# Substitutions in a nanobody designed against a Rhodococcus BON domain-containing protein

Target, BON domain-containing protein from Rhodococcus: MEFESRLPQYVVAHIRRVFAEDPRTSELGVRVSIRGETVHLSGEVSTQHRKHELESIVAEIYPDVQVHNDIHVVSSAEPQPECEDLT

Starting nanobody, numbered sequentially along the chain: QVQLVETGGGLVQPGGSLKLSCAASGSTPGLLITGWYRQAPGKQRELVATMFSDGATQSEDSVKGRFTISRDNAKNTVYLQMNSLKPEDTAVYYCNALFLRRGLLDYWGQGTQVTVSS

All structures and binding outcomes here are computed predictions, with no experimental measurements behind them.

## Ser53Arg and Gln58Glu

Ser53Arg with Gln58Glu is annotated as affinity-enhancing in the prediction, relative to the starting design. In CDR2, Ser53 hydrogen-bonds to the backbone of target Ile61 and rests against target Tyr62. Arg53 gives up the hydrogen bond but keeps Tyr62, reaches target Pro63 and forms a salt bridge with target Asp64. At position 58, also in CDR2, glutamate trades the glutamine's packing on target Tyr10 for a salt bridge with target Arg17.

Each new charge meets an opposite one, which plausibly explains the gain, although their shares cannot be separated. This variant becomes the parent, the design on which further substitutions are made.

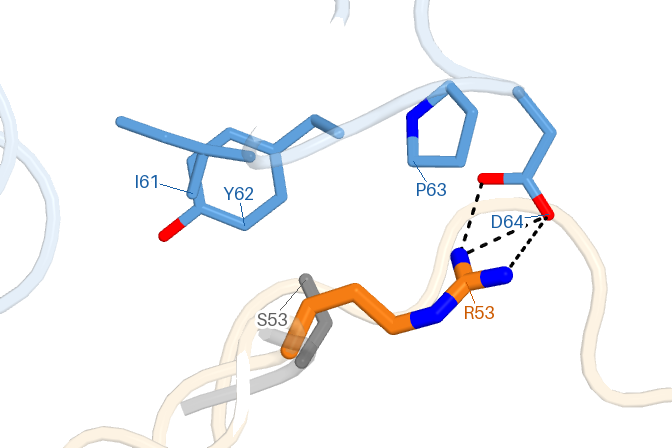
Ser53Arg beside target Ile61, Tyr62, Pro63 and Asp64, with the old side chain in gray, the new one in orange and target residues in blue. These views use one predicted model apiece and draw its polar contacts as dashes; the description keeps to bonds found in a majority of the models.

## Asp54Phe

Asp54Phe is flagged for a predicted loss of affinity. Asp54 in CDR2 hydrogen-bonds to target His14 and lies against that residue and target Ile61. Phenylalanine cannot make this bond and finds no stable contact of its own.

The nanobody also shifts. Its Gly30 and Leu32 lose backbone hydrogen bonds to target Asp64 and Tyr62, respectively, and Leu32 leaves target Val11. New contacts from binder Ile33, Leu100 and Leu104 apparently fail to compensate, suggesting that the small polar aspartate helps set the pose. The parent is retained.

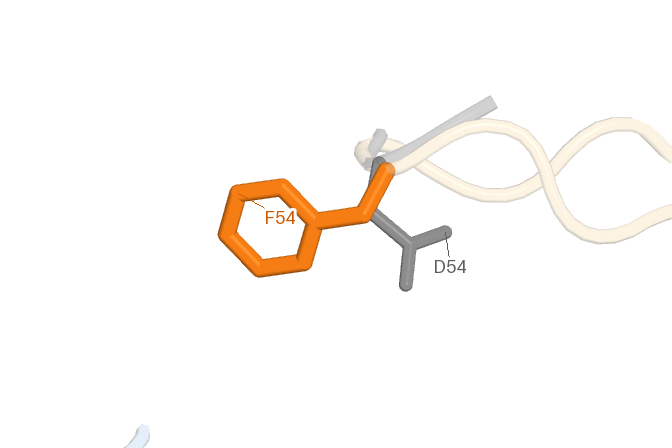
Asp54Phe, with the old binder laid onto the new pose and no target residue near enough to be drawn.

## Pro29Lys and Asp54Tyr

In brief, Pro29Lys with Asp54Tyr is predicted to be far worse. Pro29 in CDR1 only grazes target Asp64, whereas Asp54 supplies the hydrogen bond to target His14. The variant cannot be placed reliably on the target, so its new contacts are unknown. The result is consistent with an aromatic ring again being unsuitable at position 54, but the lysine may also contribute. Neither substitution is kept.

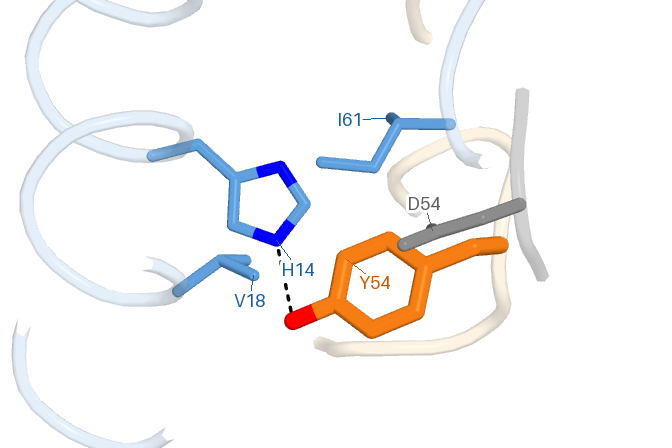
Asp54Tyr with target His14, Val18 and Ile61.

## Pro29Asp

Versus the parent, Pro29Asp is expected to bind about equally well. The proline's marginal contact with target Asp64 gives way to a carboxylate near that residue's own negative charge, and binder Arg53 stops packing against target Pro63. Like charges should repel, but solvent may soften the effect at the rim of an interface. The parent stays, with its proline.

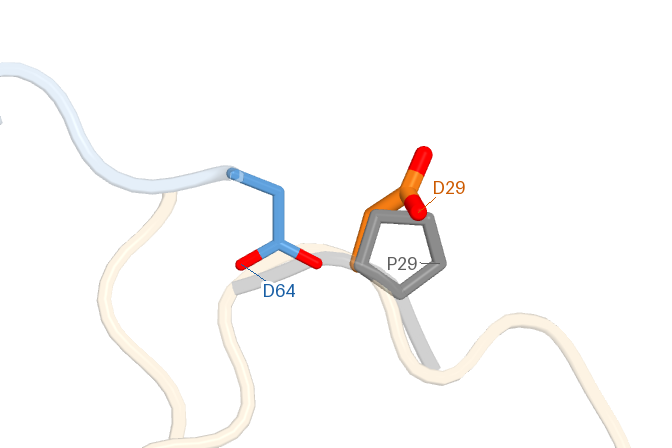
Pro29Asp with target Asp64.

## Leu31Ile and Leu98Trp

The computed annotation for Leu31Ile with Leu98Trp is strongly affinity-reducing. Leu31 in CDR1 has only a glancing contact with target Tyr62, while Leu98 in CDR3 sits against Leu7 and Pro8 of a target helix. No dependable complex emerges for the variant. Tryptophan may be too bulky for the leucine's site, though the branch that isoleucine adds near the CDR1 backbone could also matter. Both are discarded.

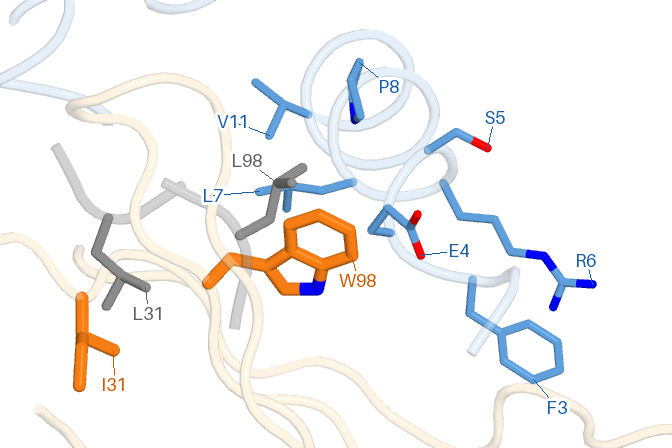
Leu98Trp and Leu31Ile, with target residues including Ser5, Leu7, Pro8 and Val11.

## Phe52Met and Ala56Leu

Phe52Met with Ala56Leu is flagged for a large predicted loss of affinity. In the parent's CDR2, Phe52 lies against target Tyr10 and His14, and Ala56 just brushes His14. The variant's position on the target is unresolved. Flexible methionine may be a poor replacement for a flat ring between aromatic neighbors, and leucine may crowd the histidine, but the pair does not distinguish these possibilities. The parent is unchanged.

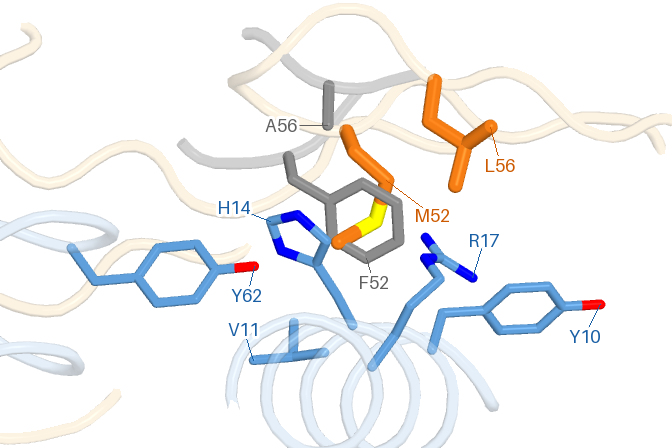
Phe52Met and Ala56Leu with target Tyr10, Val11, His14, Arg17 and Tyr62.

## Thr28Ile and Thr50Ala

In a word, the prediction for Thr28Ile with Thr50Ala is better. Thr28 in CDR1 is only just in reach of target Asp64, and Ile28 makes no persistent target contact. Thr50 in CDR2 skims target Leu7 and Tyr10, while Ala50 skims only Leu7. Framework Leu47 also loses its packing on Leu7.

These contacts do not explain the improvement, and neither substitution can be credited alone. Both are carried forward in the new parent.

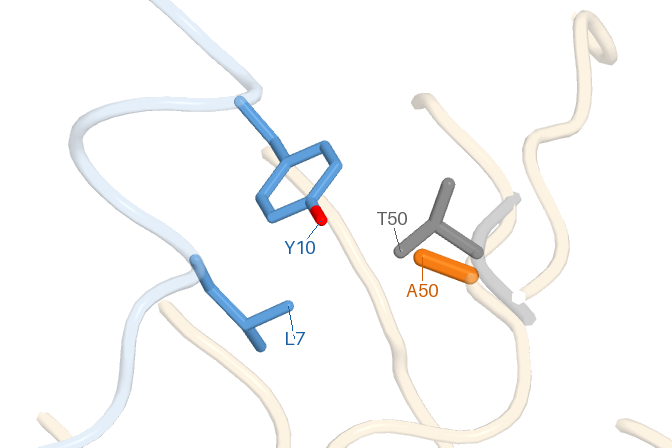
Thr50Ala with target Leu7 and Tyr10.

## Phe52Leu and Gly103Asp

Against the new parent, Phe52Leu with Gly103Asp is predicted to bind much more weakly. Phe52 covers Tyr10, Val11 and His14 on the target helix, and Gly103 in CDR3 lies at the edge of contact with target Gly36 and Glu37. The variant yields no trustworthy pose. Leucine offers less surface than phenylalanine, while aspartate restricts the loop backbone and could bring negative charge near Glu37. Either could be responsible, and neither is kept.

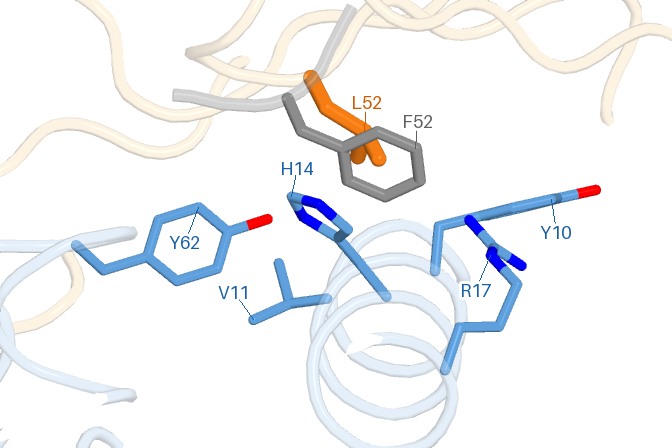
Phe52Leu with target Tyr10, Val11, His14, Arg17 and Tyr62.

## Phe52Arg and Arg102His

Phe52Arg with Arg102His is annotated as sharply affinity-reducing in the model. Arginine replaces the ring lying on target Tyr10, Val11 and His14, and histidine replaces a CDR3 arginine that has only faint contact with target Glu37. No reliable binding arrangement is found.

A positive charge may be unwelcome on this partly hydrophobic surface near target Arg17. Removing Arg102 could also weaken a longer-range attraction to Glu37, so the cause remains open. The parent stands.

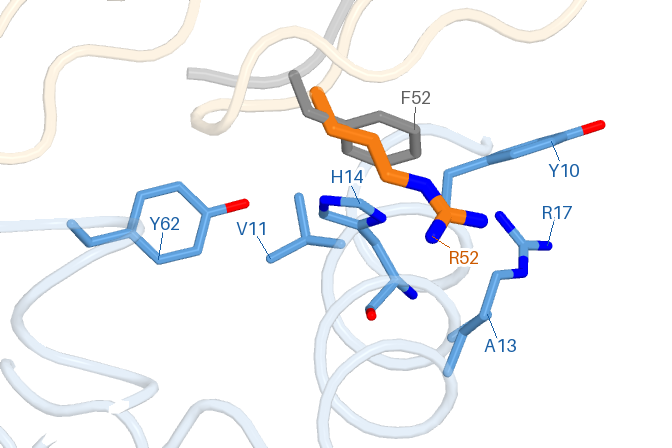
Phe52Arg, with the variant laid onto the earlier design's pose, among target residues including Tyr10, Val11, His14 and Arg17.

## Leu32Gly and Leu98Tyr

Leu32Gly with Leu98Tyr is flagged for a large computed drop in affinity. Leu32 in CDR1 nestles against target Val11 and Tyr62 and makes a backbone hydrogen bond to the latter. Leu98 contacts target Leu7 and Pro8. The variant's interface cannot be modelled with confidence. Glycine removes a hydrophobic side chain and may loosen CDR1, while tyrosine, like tryptophan, may be too large at position 98. The pair is dropped.

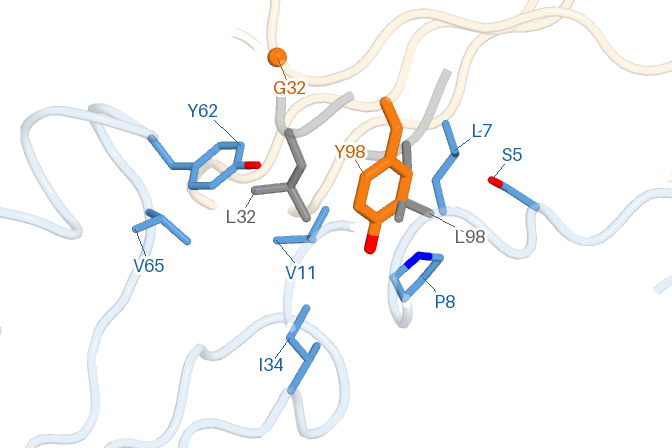
Leu98Tyr and Leu32Gly, with target residues including Leu7, Pro8, Val11 and Tyr62.

## Arg53Phe

Summed up, Arg53Phe is far worse in the prediction. Arg53 runs along target Tyr62 and Pro63 and pairs its charge with target Asp64. With phenylalanine there, the nanobody has no well-defined placement.

Here the loss can be assigned to a single substitution. The missing salt bridge is probably not the whole reason, because the starting design forms an interface with serine at this position. A rigid, nonpolar ring may simply fit poorly where serine and arginine each find a polar partner. Arg53 is retained.

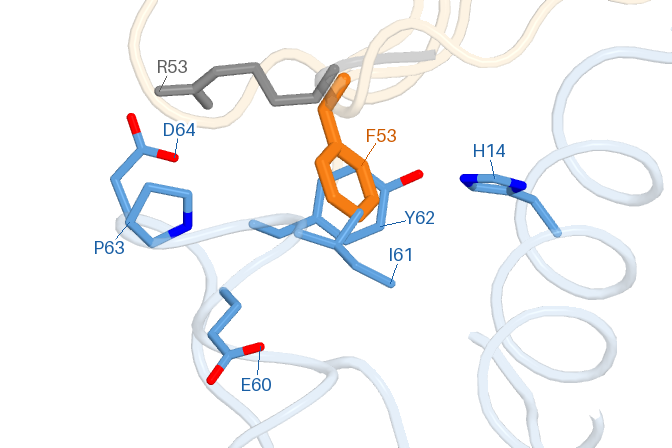
Arg53Phe, with the variant laid onto the earlier design's pose, near target residues including Ile61, Tyr62, Pro63 and Asp64.

## Ile33Tyr and Asp106Met

Relative to the parent, Ile33Tyr with Asp106Met is expected to bind far less well. Ile33 in CDR1 fits against target Leu7 and Val11, whereas Tyr33 only grazes Leu7 and Tyr10. In CDR3, Asp106 is barely in contact with target Ser5, and Met106 gains packing on target Glu4 and Leu7.

Elsewhere, framework Tyr37 loses its hydrogen bonds to target Ser5 and the Arg6 backbone, and binder Asp54 no longer packs against target His14. The methionine's contacts seem insufficient to offset the loosened hydrophobic center, though either substitution could drive the rearrangement. Neither is adopted.

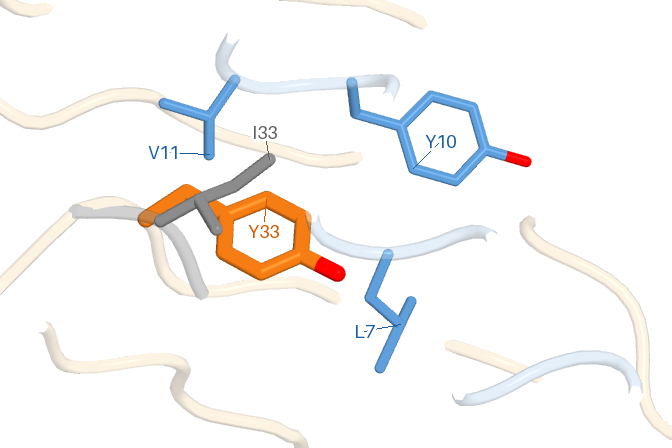
Ile33Tyr with target Leu7, Tyr10 and Val11.

## Leu32Phe and Leu98Pro

The predicted annotation for Leu32Phe with Leu98Pro is strongly affinity-reducing. The pair replaces the leucine on target Val11 and Tyr62 together with the one on target Leu7 and Pro8, and no credible complex results. Phenylalanine may overfill the first site. Proline has a shorter reach than leucine and lacks a backbone NH, so it could distort the base of CDR3. Their effects are not separable, and both leucines stay.

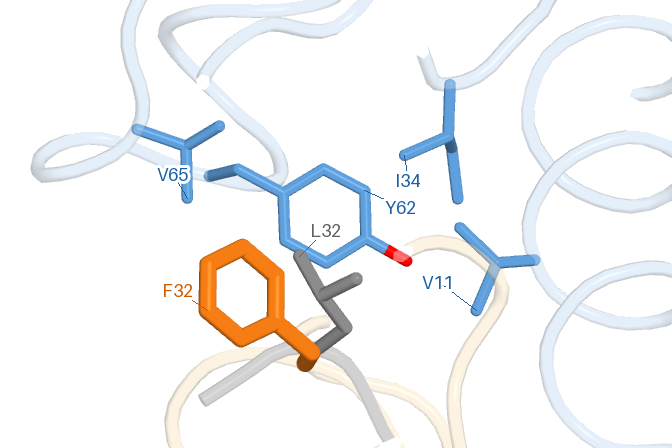
Leu32Phe, with the variant laid onto the earlier design's pose, beside target Val11, Ile34, Tyr62 and Val65.

## Gly30Ser and Gly35Lys

Gly30Ser with Gly35Lys is flagged for a steep fall in predicted affinity. In CDR1, Gly30 hydrogen-bonds through its backbone to target Asp64, and Gly35 lies just within reach of target Leu7. The variant does not settle into a reliable pose. Serine could disfavor a backbone conformation open to glycine, and lysine could force bulk and charge against Leu7. Both glycines are kept.

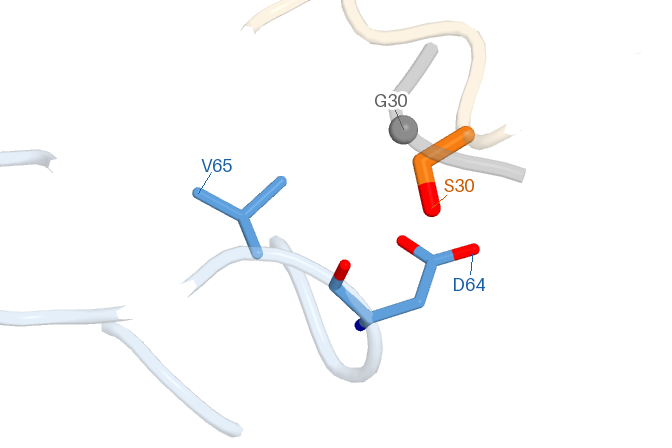
Gly30Ser, with the variant laid onto the earlier design's pose, beside target Asp64 and Val65.

## Phe52Trp

In a word, the computed effect of Phe52Trp is neutral. Tryptophan preserves the phenylalanine's packing on target Tyr10 and His14, exchanges target Val11 for Tyr62, and adds a hydrogen bond to the Tyr10 backbone. Binder Leu47 regains target Leu7, but binder Glu58 loses its salt bridge with target Arg17.

The gains and losses appear to cancel. Set beside the methionine, leucine and arginine variants, this suggests a preference for an aromatic ring, although each of those carries a second substitution. The parent keeps Phe52.

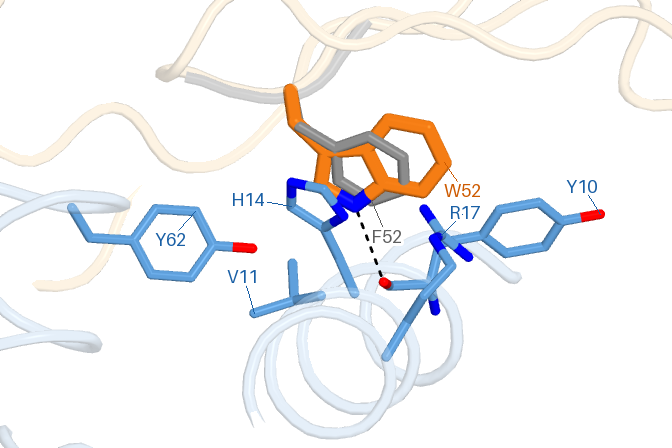
Phe52Trp with target Tyr10, Val11, His14, Arg17 and Tyr62.

## Asp106Glu

Versus the parent, Asp106Glu is predicted to bind better. Aspartate only brushes target Ser5, whereas glutamate, longer by one methylene group, hydrogen-bonds to it.

The neighboring bonds reorganize. Binder Asn96 loses its hydrogen bond to Ser5. Binder Tyr37 gives up its bonds to the Ser5 side chain and the target Arg6 backbone, and instead packs against Ser5 and bonds to its backbone. The extra reach probably permits a better arrangement around this target loop. The variant becomes the parent.

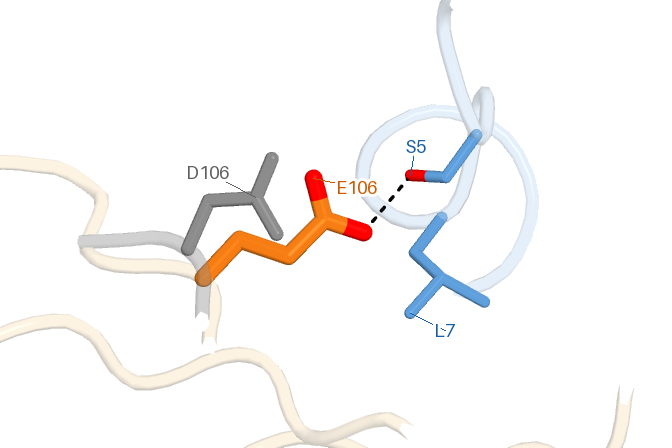
Asp106Glu with target Ser5 and Leu7.

## Leu104Asn

Leu104Asn is annotated as markedly affinity-reducing in the prediction. Leu104 in CDR3 rests on target Pro8 and Ile34, while asparagine holds no lasting target contact. Binder Tyr37 reverts to its earlier hydrogen bonds and, along with framework Trp108, stops packing against target Ser5. The two side chains are similar in size, so the loss probably reflects a polar amide being unsuited to this nonpolar patch. Leu104 is retained.

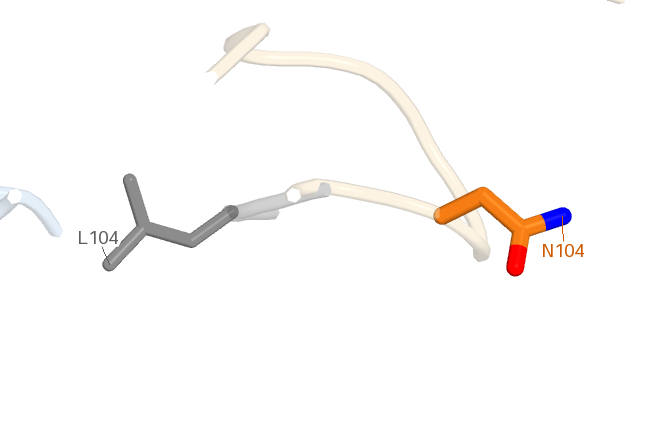
Leu104Asn, with the old binder laid onto the new pose and no target residue near enough to be drawn.

## The final design

The best design overall is the Asp106Glu variant, which also carries Thr28Ile, Thr50Ala, Ser53Arg and Gln58Glu. It is predicted to bind far better than the starting nanobody, and its interface is modelled with confidence.

Final sequence: QVQLVETGGGLVQPGGSLKLSCAASGSIPGLLITGWYRQAPGKQRELVAAMFRDGATESEDSVKGRFTISRDNAKNTVYLQMNSLKPEDTAVYYCNALFLRRGLLEYWGQGTQVTVSS

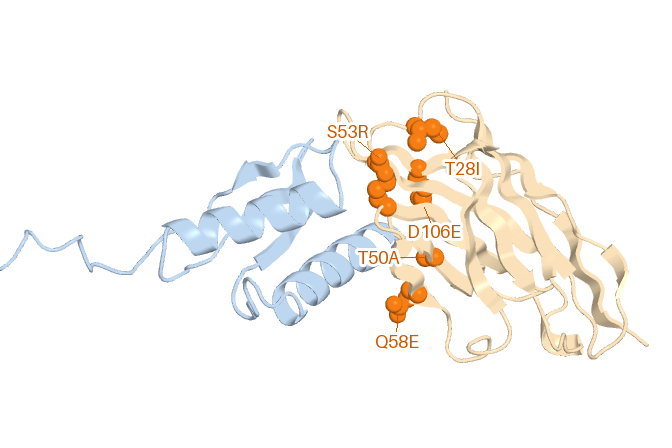
The whole final complex, with the target in pale blue, the binder in pale orange and side chains that differ from the start as orange spheres.

## What this target wants from a binder

The predictions favor medium-sized aliphatic side chains over the target's hydrophobic surface. Binder Leu32, Ile33, Leu98 and Leu104 together cover target Leu7, Pro8, Val11, Ile34 and Tyr62. Of these, only Leu104 is tested alone. Binder Leu100, never varied, extends the contact to target Glu37, Thr38 and Val65. Against target Tyr10 and His14, binder position 52 accepts phenylalanine or tryptophan about equally.

Around this center, the models favor polar groups that match and reach their partners: binder Arg53 to target Asp64, Asp54 to target His14, and Glu106 to target Ser5. Binder Gly30 and Leu32 add backbone hydrogen bonds, and framework Tyr37, Arg45 and Trp108 cover the target loop around Phe3 and Ser5. Binder Glu58 ends up against target Tyr10 without its earlier salt bridge, so that charge pair looks less dependable.

The clearest substitutions to avoid, on these predictions, are phenylalanine at binder position 53 or 54 and asparagine at 104. Paired variants also argue, less conclusively, against non-aromatic residues at 52, aromatic rings at 32, 33 or 98, glycine at 32, proline at 98, and replacing the glycines at 30 and 35.